Designing a nanobody against a Glossina RING-type protein

The target, a RING-type domain-containing protein from Glossina, or possibly one domain of it: MSHNNNLNISNLRHHVDRLQQMLNDWEELNEVITSSTEDVSNADNDSLLNDHQILEAMQGACDEFSRDLRTVKINMLPSNEYNIEMSNGDQLSCAICINDFLSKEIIRTLPCNHRFHVECIDKWLQSNSTCPMCRARVIHE

The starting nanobody: QVQLQESGGGLVQAGGSLRLSCAVSGITFSELFMYWYRQAPGKQRELVAIINPGGSTRYADSAKGRFTISRDNTKNTVYLQMDNLKPEDTAVYYCNASNPYDDYWGQGTQVTVSS

Folding the sequences together gives this model.
Amino acid sequence: MSHNNNLNISNLRHHVDRLQQMLNDWEELNEVITSSTEDVSNADNDSLLNDHQILEAMQGACDEFSRDLRTVKINMLPSNEYNIEMSNGDQLSCAICINDFLSKEIIRTLPCNHRFHVECIDKWLQSNSTCPMCRARVIHE
Amino acid sequence: QVQLQESGGGLVQAGGSLRLSCAVSGITFSELFMYWYRQAPGKQRELVAIINPGGSTRYADSAKGRFTISRDNTKNTVYLQMDNLKPEDTAVYYCNASNPYDDYWGQGTQVTVSS
């Protein structure tokens, strides 16, 4: 009996959306705290240093969480092995590397229906939230 | 140091033409996705045209049939040929370049179309 890896994507998406909202709330709080701390003048230096260390730790945790959440969102995008029957449309190659899709390669399909080698688009999406071919938004924050 | 340098903007009468250029240096041009954006005063910056590394192009509805994006990989330059210009095309036009690592913007060039 294989462990079932068919996660309920609908449930997973709901949890990802809740985590994204949590991250957004944390980032807003960090901005408020940072702005308030910068406005405090002549504060006790020992107390101010401890507050800065806490804020830096919180920001570091938020940054790490944000990167992890982005990776999850990318991995949730549909992917499949390429076969010639998938080429009934317009796209026979990856626009990022400019190489043809070959049988058994893993291809990721974006919500805009543009397709890429999984390695190419996943790297792109770490730093870009939009499709390179049409600029449609792929990663929502 | 990566630089995107736009040129070719200016004042033109409605119905006229302009050709914008964006010279790219400091990075491998042939791998870049190149974009033209524009921003009219008080409006959001909007996409005008895309050209991918392989030369395939896409256009915003407002530009289709009038504008042509092209690239010359030997000169590291992307172009926007703008024909049949209208006063609504008045904006600052920006060159944008992307690869999987980074996103780069030019300073913009003003295009003004008088009626």

The site includes the target's helical residues Cys120, Lys123, Trp124 and Ser127, and loop residues Ser93 to Ile96, Ile98 and Pro132 to Arg135. Numbering runs sequentially along each chain, without an antibody scheme. The structures and binding effects may be plausible, but all are computed, not measured. Each trial alters the best design so far, called the reference. Initially this is the starting nanobody, which has no reliable pose on the target.

If G54D and R58N go into the binder's CDR2, is the complex more or less stable? Much more stable, by prediction. A pose emerges in which Asn58 hydrogen-bonds to the backbone of target Met133, while Asp54 only grazes target Ser93 and Ile98. Asparagine's short amide suits an exposed backbone, though neither change is tested alone. Both enter the reference.

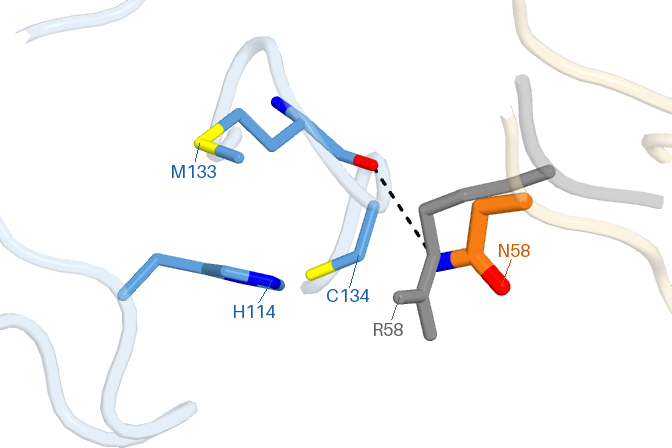
R58N beside target His114, Met133 and Cys134, with the old side chain gray, the new one orange and the target's residues blue. The close-ups each come from a single predicted structure, whose polar contacts are dashed; the text goes by what most predictions agree on, which may be fewer bonds.

What does Y35D in CDR1 do to the interaction? It is predicted to loosen it greatly, leaving no dependable pose. Binder Tyr35 hydrogen-bonds to the backbone of target Pro132 and lies against target Arg135. Aspartate could complement arginine's charge, but probably lacks the reach and broad face to replace the ring.

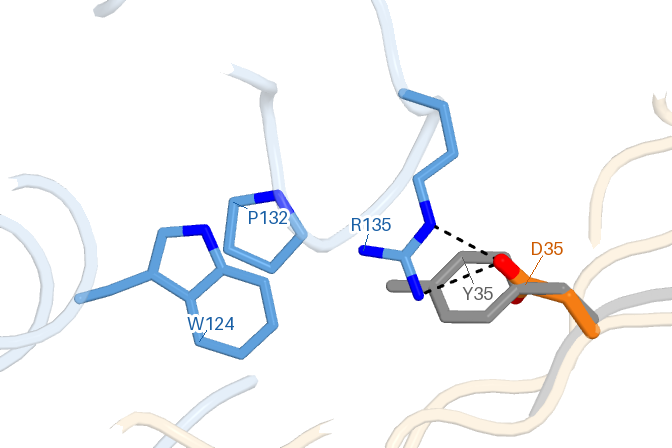
Y35D with target Trp124, Pro132 and Arg135.

Should a variant with N58A and P100W bind worse than the reference? Yes, far worse, the prediction says, and the pose becomes uncertain. Alanine cannot make a side-chain hydrogen bond to target Met133. In CDR3, tryptophan may be too large where Pro100 rests against target Lys123 and Trp124. Either could be responsible.

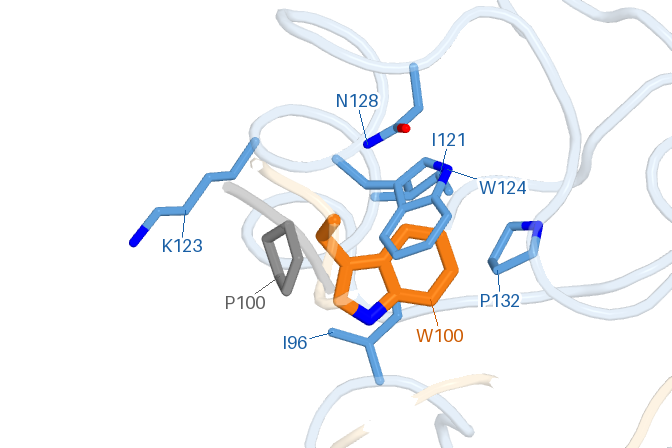
P100W laid onto the earlier pose, near target Lys123, Trp124 and Asn128.

With N99D in CDR3, is the complex more or less stable? Less stable, as modelled. Both the binder's asparagine and its replacement merely brush target Trp124 and Asn128, so the contacts do not explain the cost of this added negative charge.

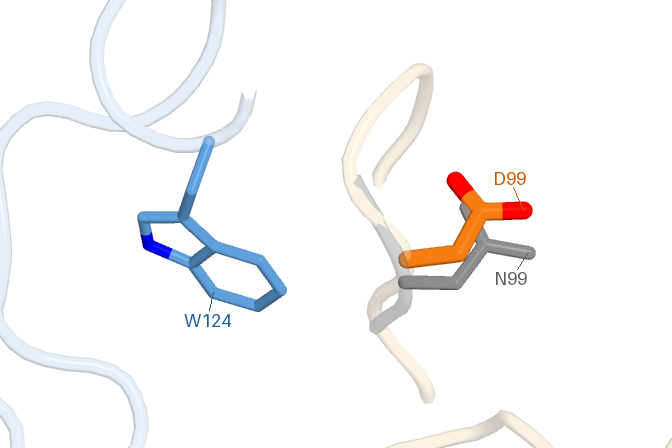
N99D beside target Trp124.

How do F33V and N58G affect the interaction? They are expected to loosen it sharply, and no convincing pose remains. In CDR1, Phe33 spans a hydrophobic patch formed by target Ala95, Ile96, Trp124 and Pro132. Valine probably covers less of it, while glycine removes the side chain that bonds to target Met133.

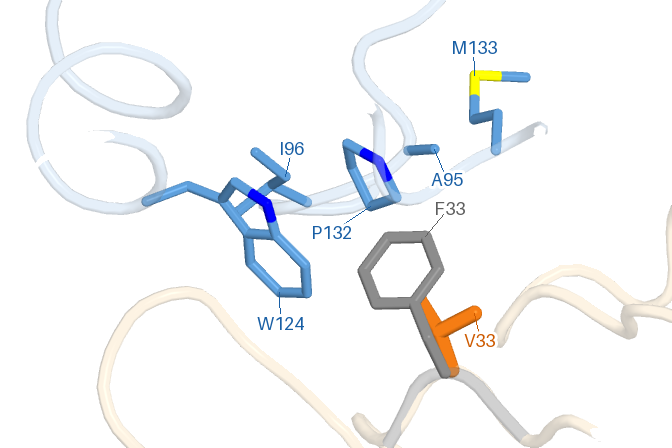
F33V laid onto the earlier pose, with target Ala95, Ile96, Trp124 and Pro132.

Would F33Y with I50W bind worse than the reference? Yes, much worse in the prediction, with no settled pose. Tyrosine brings a polar hydroxyl to Phe33's hydrophobic patch. Tryptophan adds considerable bulk in CDR2, where Ile50 sits against target Met133 and Cys134. Either addition might spoil a close fit.

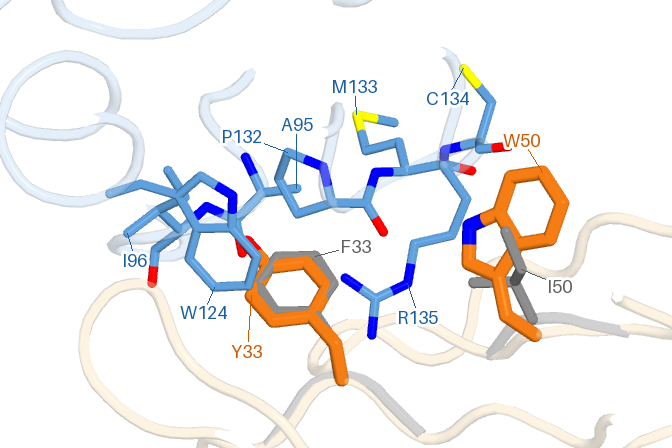
F33Y and I50W laid onto the earlier pose, with target Ala95, Trp124, Met133 and Cys134.

If the binder takes I50M and Y101W, does the complex gain or lose stability? It is computed to lose a great deal, along with a reliable pose. Methionine stays hydrophobic but is longer and more flexible than Ile50. In CDR3, Tyr101 both leans on and hydrogen-bonds to target Lys123, an arrangement tryptophan may not reproduce without the hydroxyl.

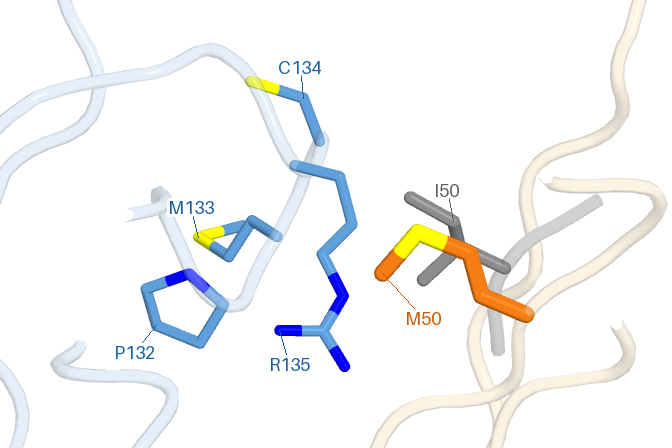
I50M beside target Pro132, Met133, Cys134 and Arg135.

What do T28I, F33I, P100S and Y101R together do to the interaction? They loosen it severely, by prediction, and the pose is unresolved. Binder Thr28 has no lasting target contact to lose. The other changes remove Phe33's ring, make position 100 polar and put a positive charge near target Lys123. Their effects cannot be separated.

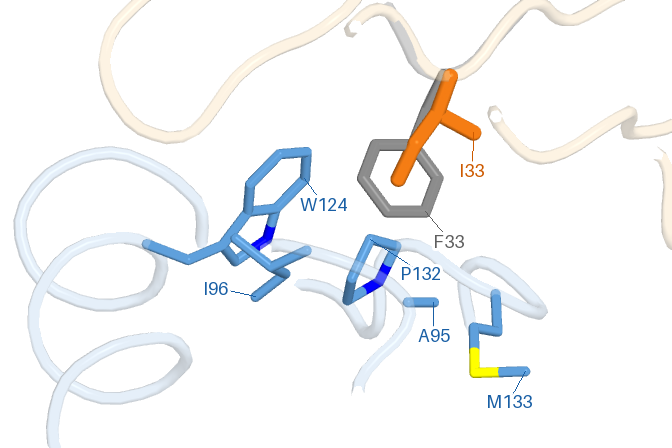
F33I laid onto the earlier pose, among target Ala95, Ile96, Trp124 and Pro132.

Should F33Y, N58K, S98N and P100G make binding worse? Yes, predicted binding is far worse, without a trustworthy pose. Binder Ser98 rests on target Trp124 and hydrogen-bonds to target Arg135, a spot where asparagine may be too big. The other changes disturb the hydrophobic patch, the bond to target Met133 and the packing on target Lys123, so no single cause stands out.

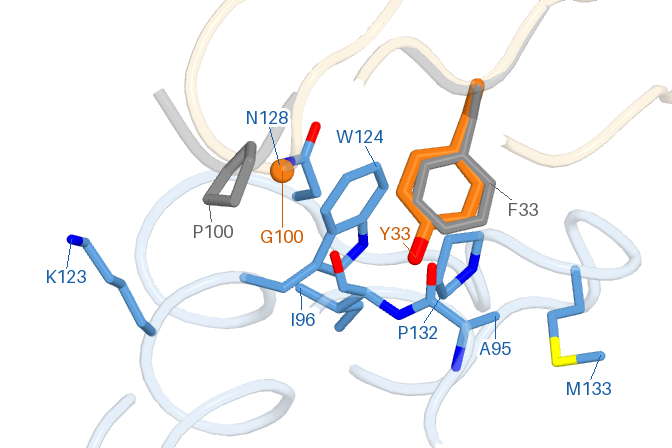
F33Y and P100G laid onto the earlier pose, with target Ile96, Lys123, Trp124 and Pro132.

Is the complex more or less stable with P100R and D103E in CDR3? Far less stable, as modelled, with no clear pose. Binder Asp103 forms a salt bridge with target Arg135, and glutamate keeps the charge but shifts its position. Arginine at 100 may meanwhile be repelled by target Lys123.

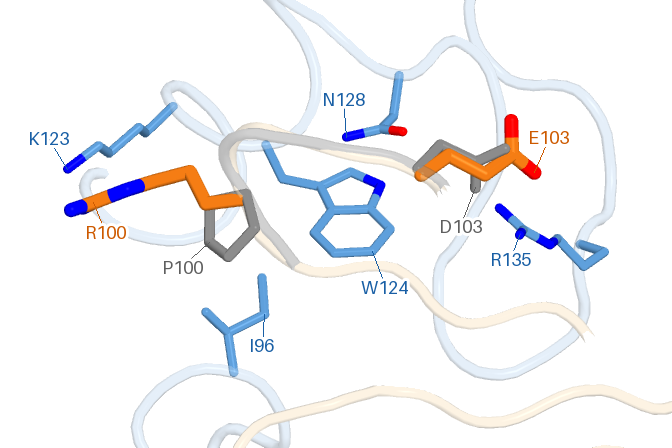
P100R and D103E laid onto the earlier pose, with target Lys123, Trp124 and Arg135.

What becomes of the interaction with F33Y and P100D? It is predicted to loosen greatly, and the pose is again in doubt. Aspartate might pair with target Lys123, but it replaces proline's nonpolar surface against target Trp124. F33Y has appeared only alongside other changes, so its share is unknown.

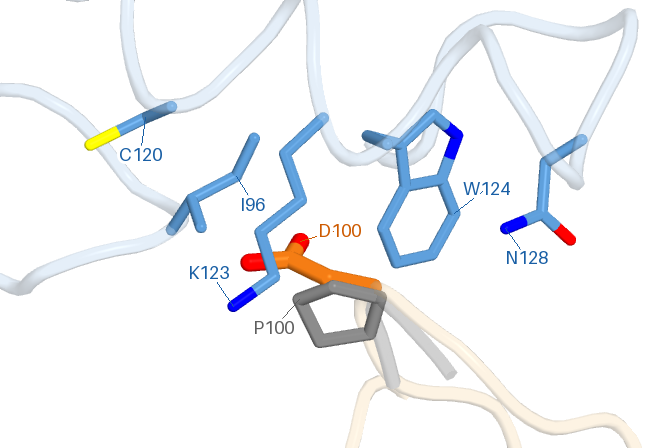
P100D laid onto the earlier pose, near target Ile96, Lys123 and Trp124.

Should P100V alone bind worse than the reference? No, it is predicted to bind better. Binder Val100 keeps the packing against target Lys123 and Trp124, and its backbone gains a hydrogen bond to target Ser127. Valine is compact and nonpolar like proline, but frees the backbone from proline's ring, which may let the loop settle better. This variant becomes the reference.

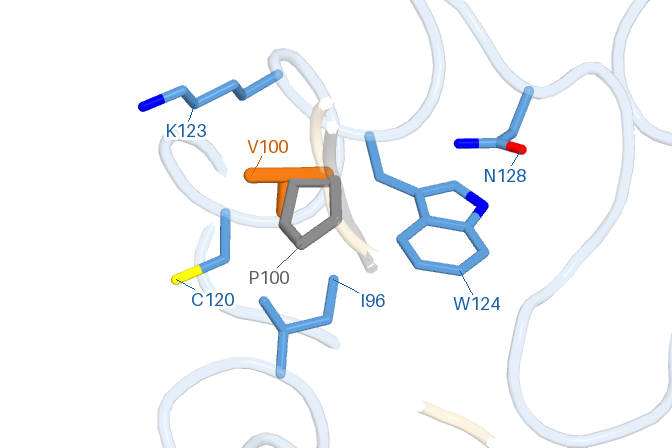
P100V among target Ile96, Cys120, Lys123 and Trp124.

If S30T, N52D, D54R and N58T go in, is the complex more or less stable? More stable, by prediction. Whereas Asp54 only skims target Ile98, Arg54 lies against target Ala95 and Ile98 and hydrogen-bonds to target Ser93, including its backbone. Asp52 rests on target Ala95, where Asn52 only brushed target Pro132 and Met133.

Binder Thr58 preserves the bond to the backbone of target Met133, and Thr30 makes faint contact with target Ile98, where serine had no steady partner. Arg54 shows the richest new contacts, but this trial cannot divide the credit. All four changes enter the reference.

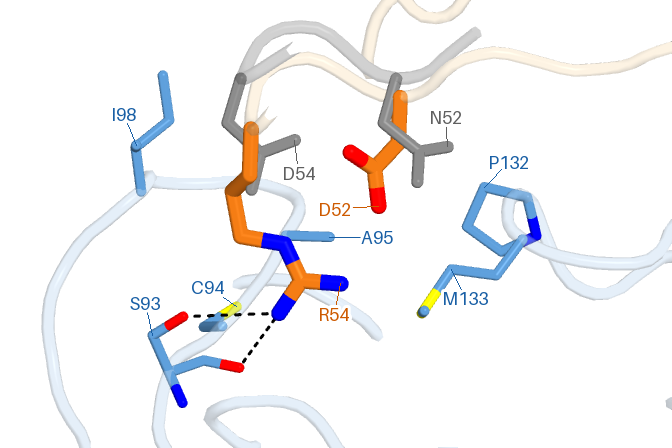
D54R and N52D beside target Ser93, Ala95, Ile98 and Met133.

What do Y101W and D103M do to the interaction? They are expected to loosen it markedly, leaving no firm pose. In this reference, Tyr101 only grazes target Lys123 and Ser127, and Asp103 only grazes target Arg135. Such light contacts hardly explain the loss, though removing a negative charge near that arginine could contribute.

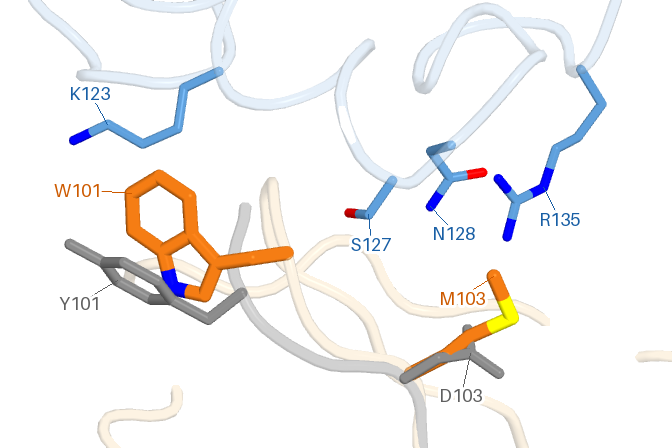
Y101W and D103M laid onto the earlier pose, with target Lys123, Ser127 and Arg135.

Would R54K bind worse than the reference? Yes, far worse in the prediction. Binder Lys54 retains a hydrogen bond to target Ser93 and contact with target Ile98, but loses the Ser93 backbone bond and the packing on target Ala95. Since the charge is unchanged, arginine's flat tip and extra hydrogen-bond donors probably matter.

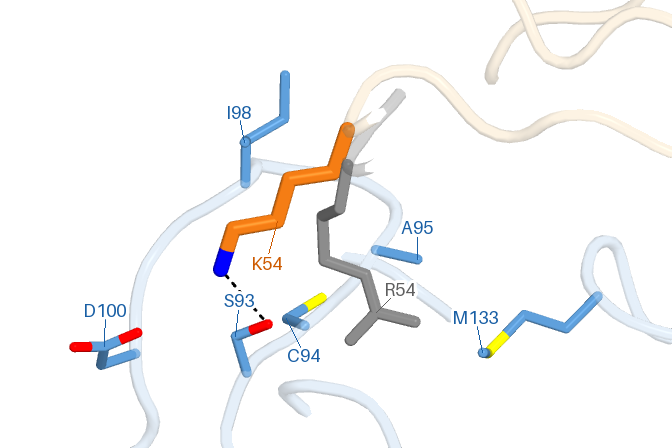
R54K beside target Ser93, Ala95 and Ile98.

With T30V, Y35E, I50V and V100Y, is the complex more or less stable? Much less stable, as computed, and no reliable pose survives. Binder Thr30 has little contact to lose, but glutamate removes Tyr35's ring, valine shortens Ile50's reach toward target Cys134, and tyrosine may crowd target Lys123 and Trp124. Losing Tyr35 was costly on its own earlier, making it a likely contributor.

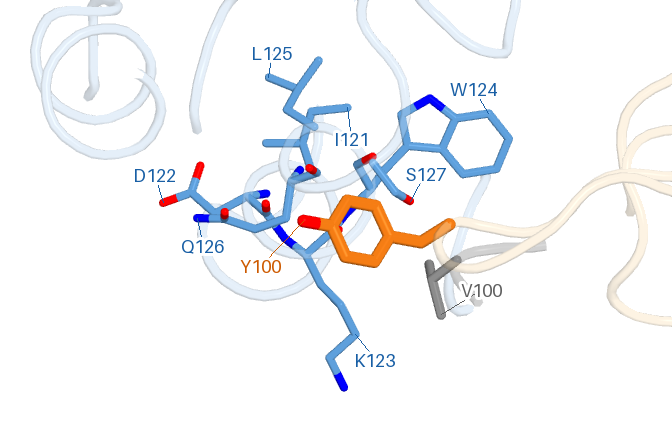
V100Y laid onto the earlier pose, near target Lys123, Trp124 and Ser127.

The best design carries S30T, N52D, G54R, R58T and P100V relative to the start. It is predicted to bind far better than the starting nanobody, with moderate confidence in its interface.

Its sequence: QVQLQESGGGLVQAGGSLRLSCAVSGITFTELFMYWYRQAPGKQRELVAIIDPRGSTTYADSAKGRFTISRDNTKNTVYLQMDNLKPEDTAVYYCNASNVYDDYWGQGTQVTVSS

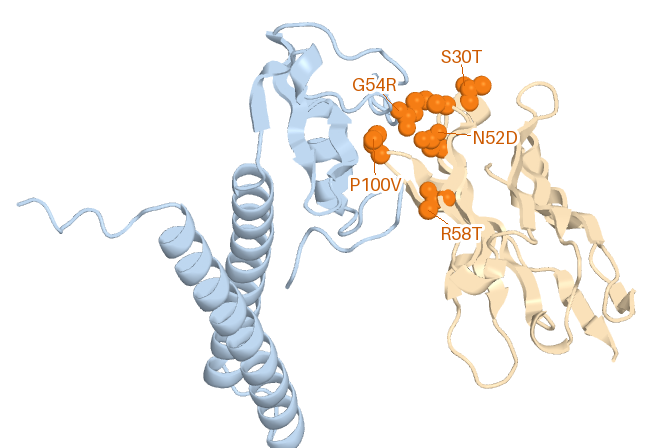
The final complex, with the target pale blue, the binder pale orange and side chains that differ from the start as orange spheres.

The predictions favor a binder that covers the target's hydrophobic patch with Phe33 and meets target Lys123 and Trp124 with a compact nonpolar residue at 100, preferably valine, with Ser98 also against that tryptophan. Binder Tyr35 reaches the backbone of target Pro132 and flanks target Arg135, which also receives hydrogen bonds from binder Tyr37 and Asn96 and packing from binder Leu47.

In CDR2, they favor arginine at 54 for the target's Ser93 loop, flanked by Asp52 on target Ala95 and Pro53 on target Ile98. Ile50 covers target Cys134, and a short polar residue at 58, threonine or asparagine, bonds to the backbone of target Met133.

The clearest changes to avoid are aspartate at binder position 35 or 99 and lysine in place of Arg54. Replacing Phe33, Ile50, Tyr101 or Asp103, or putting a bulky, polar or glycine residue at 100, also accompanies poor predictions, though only in combination with other changes.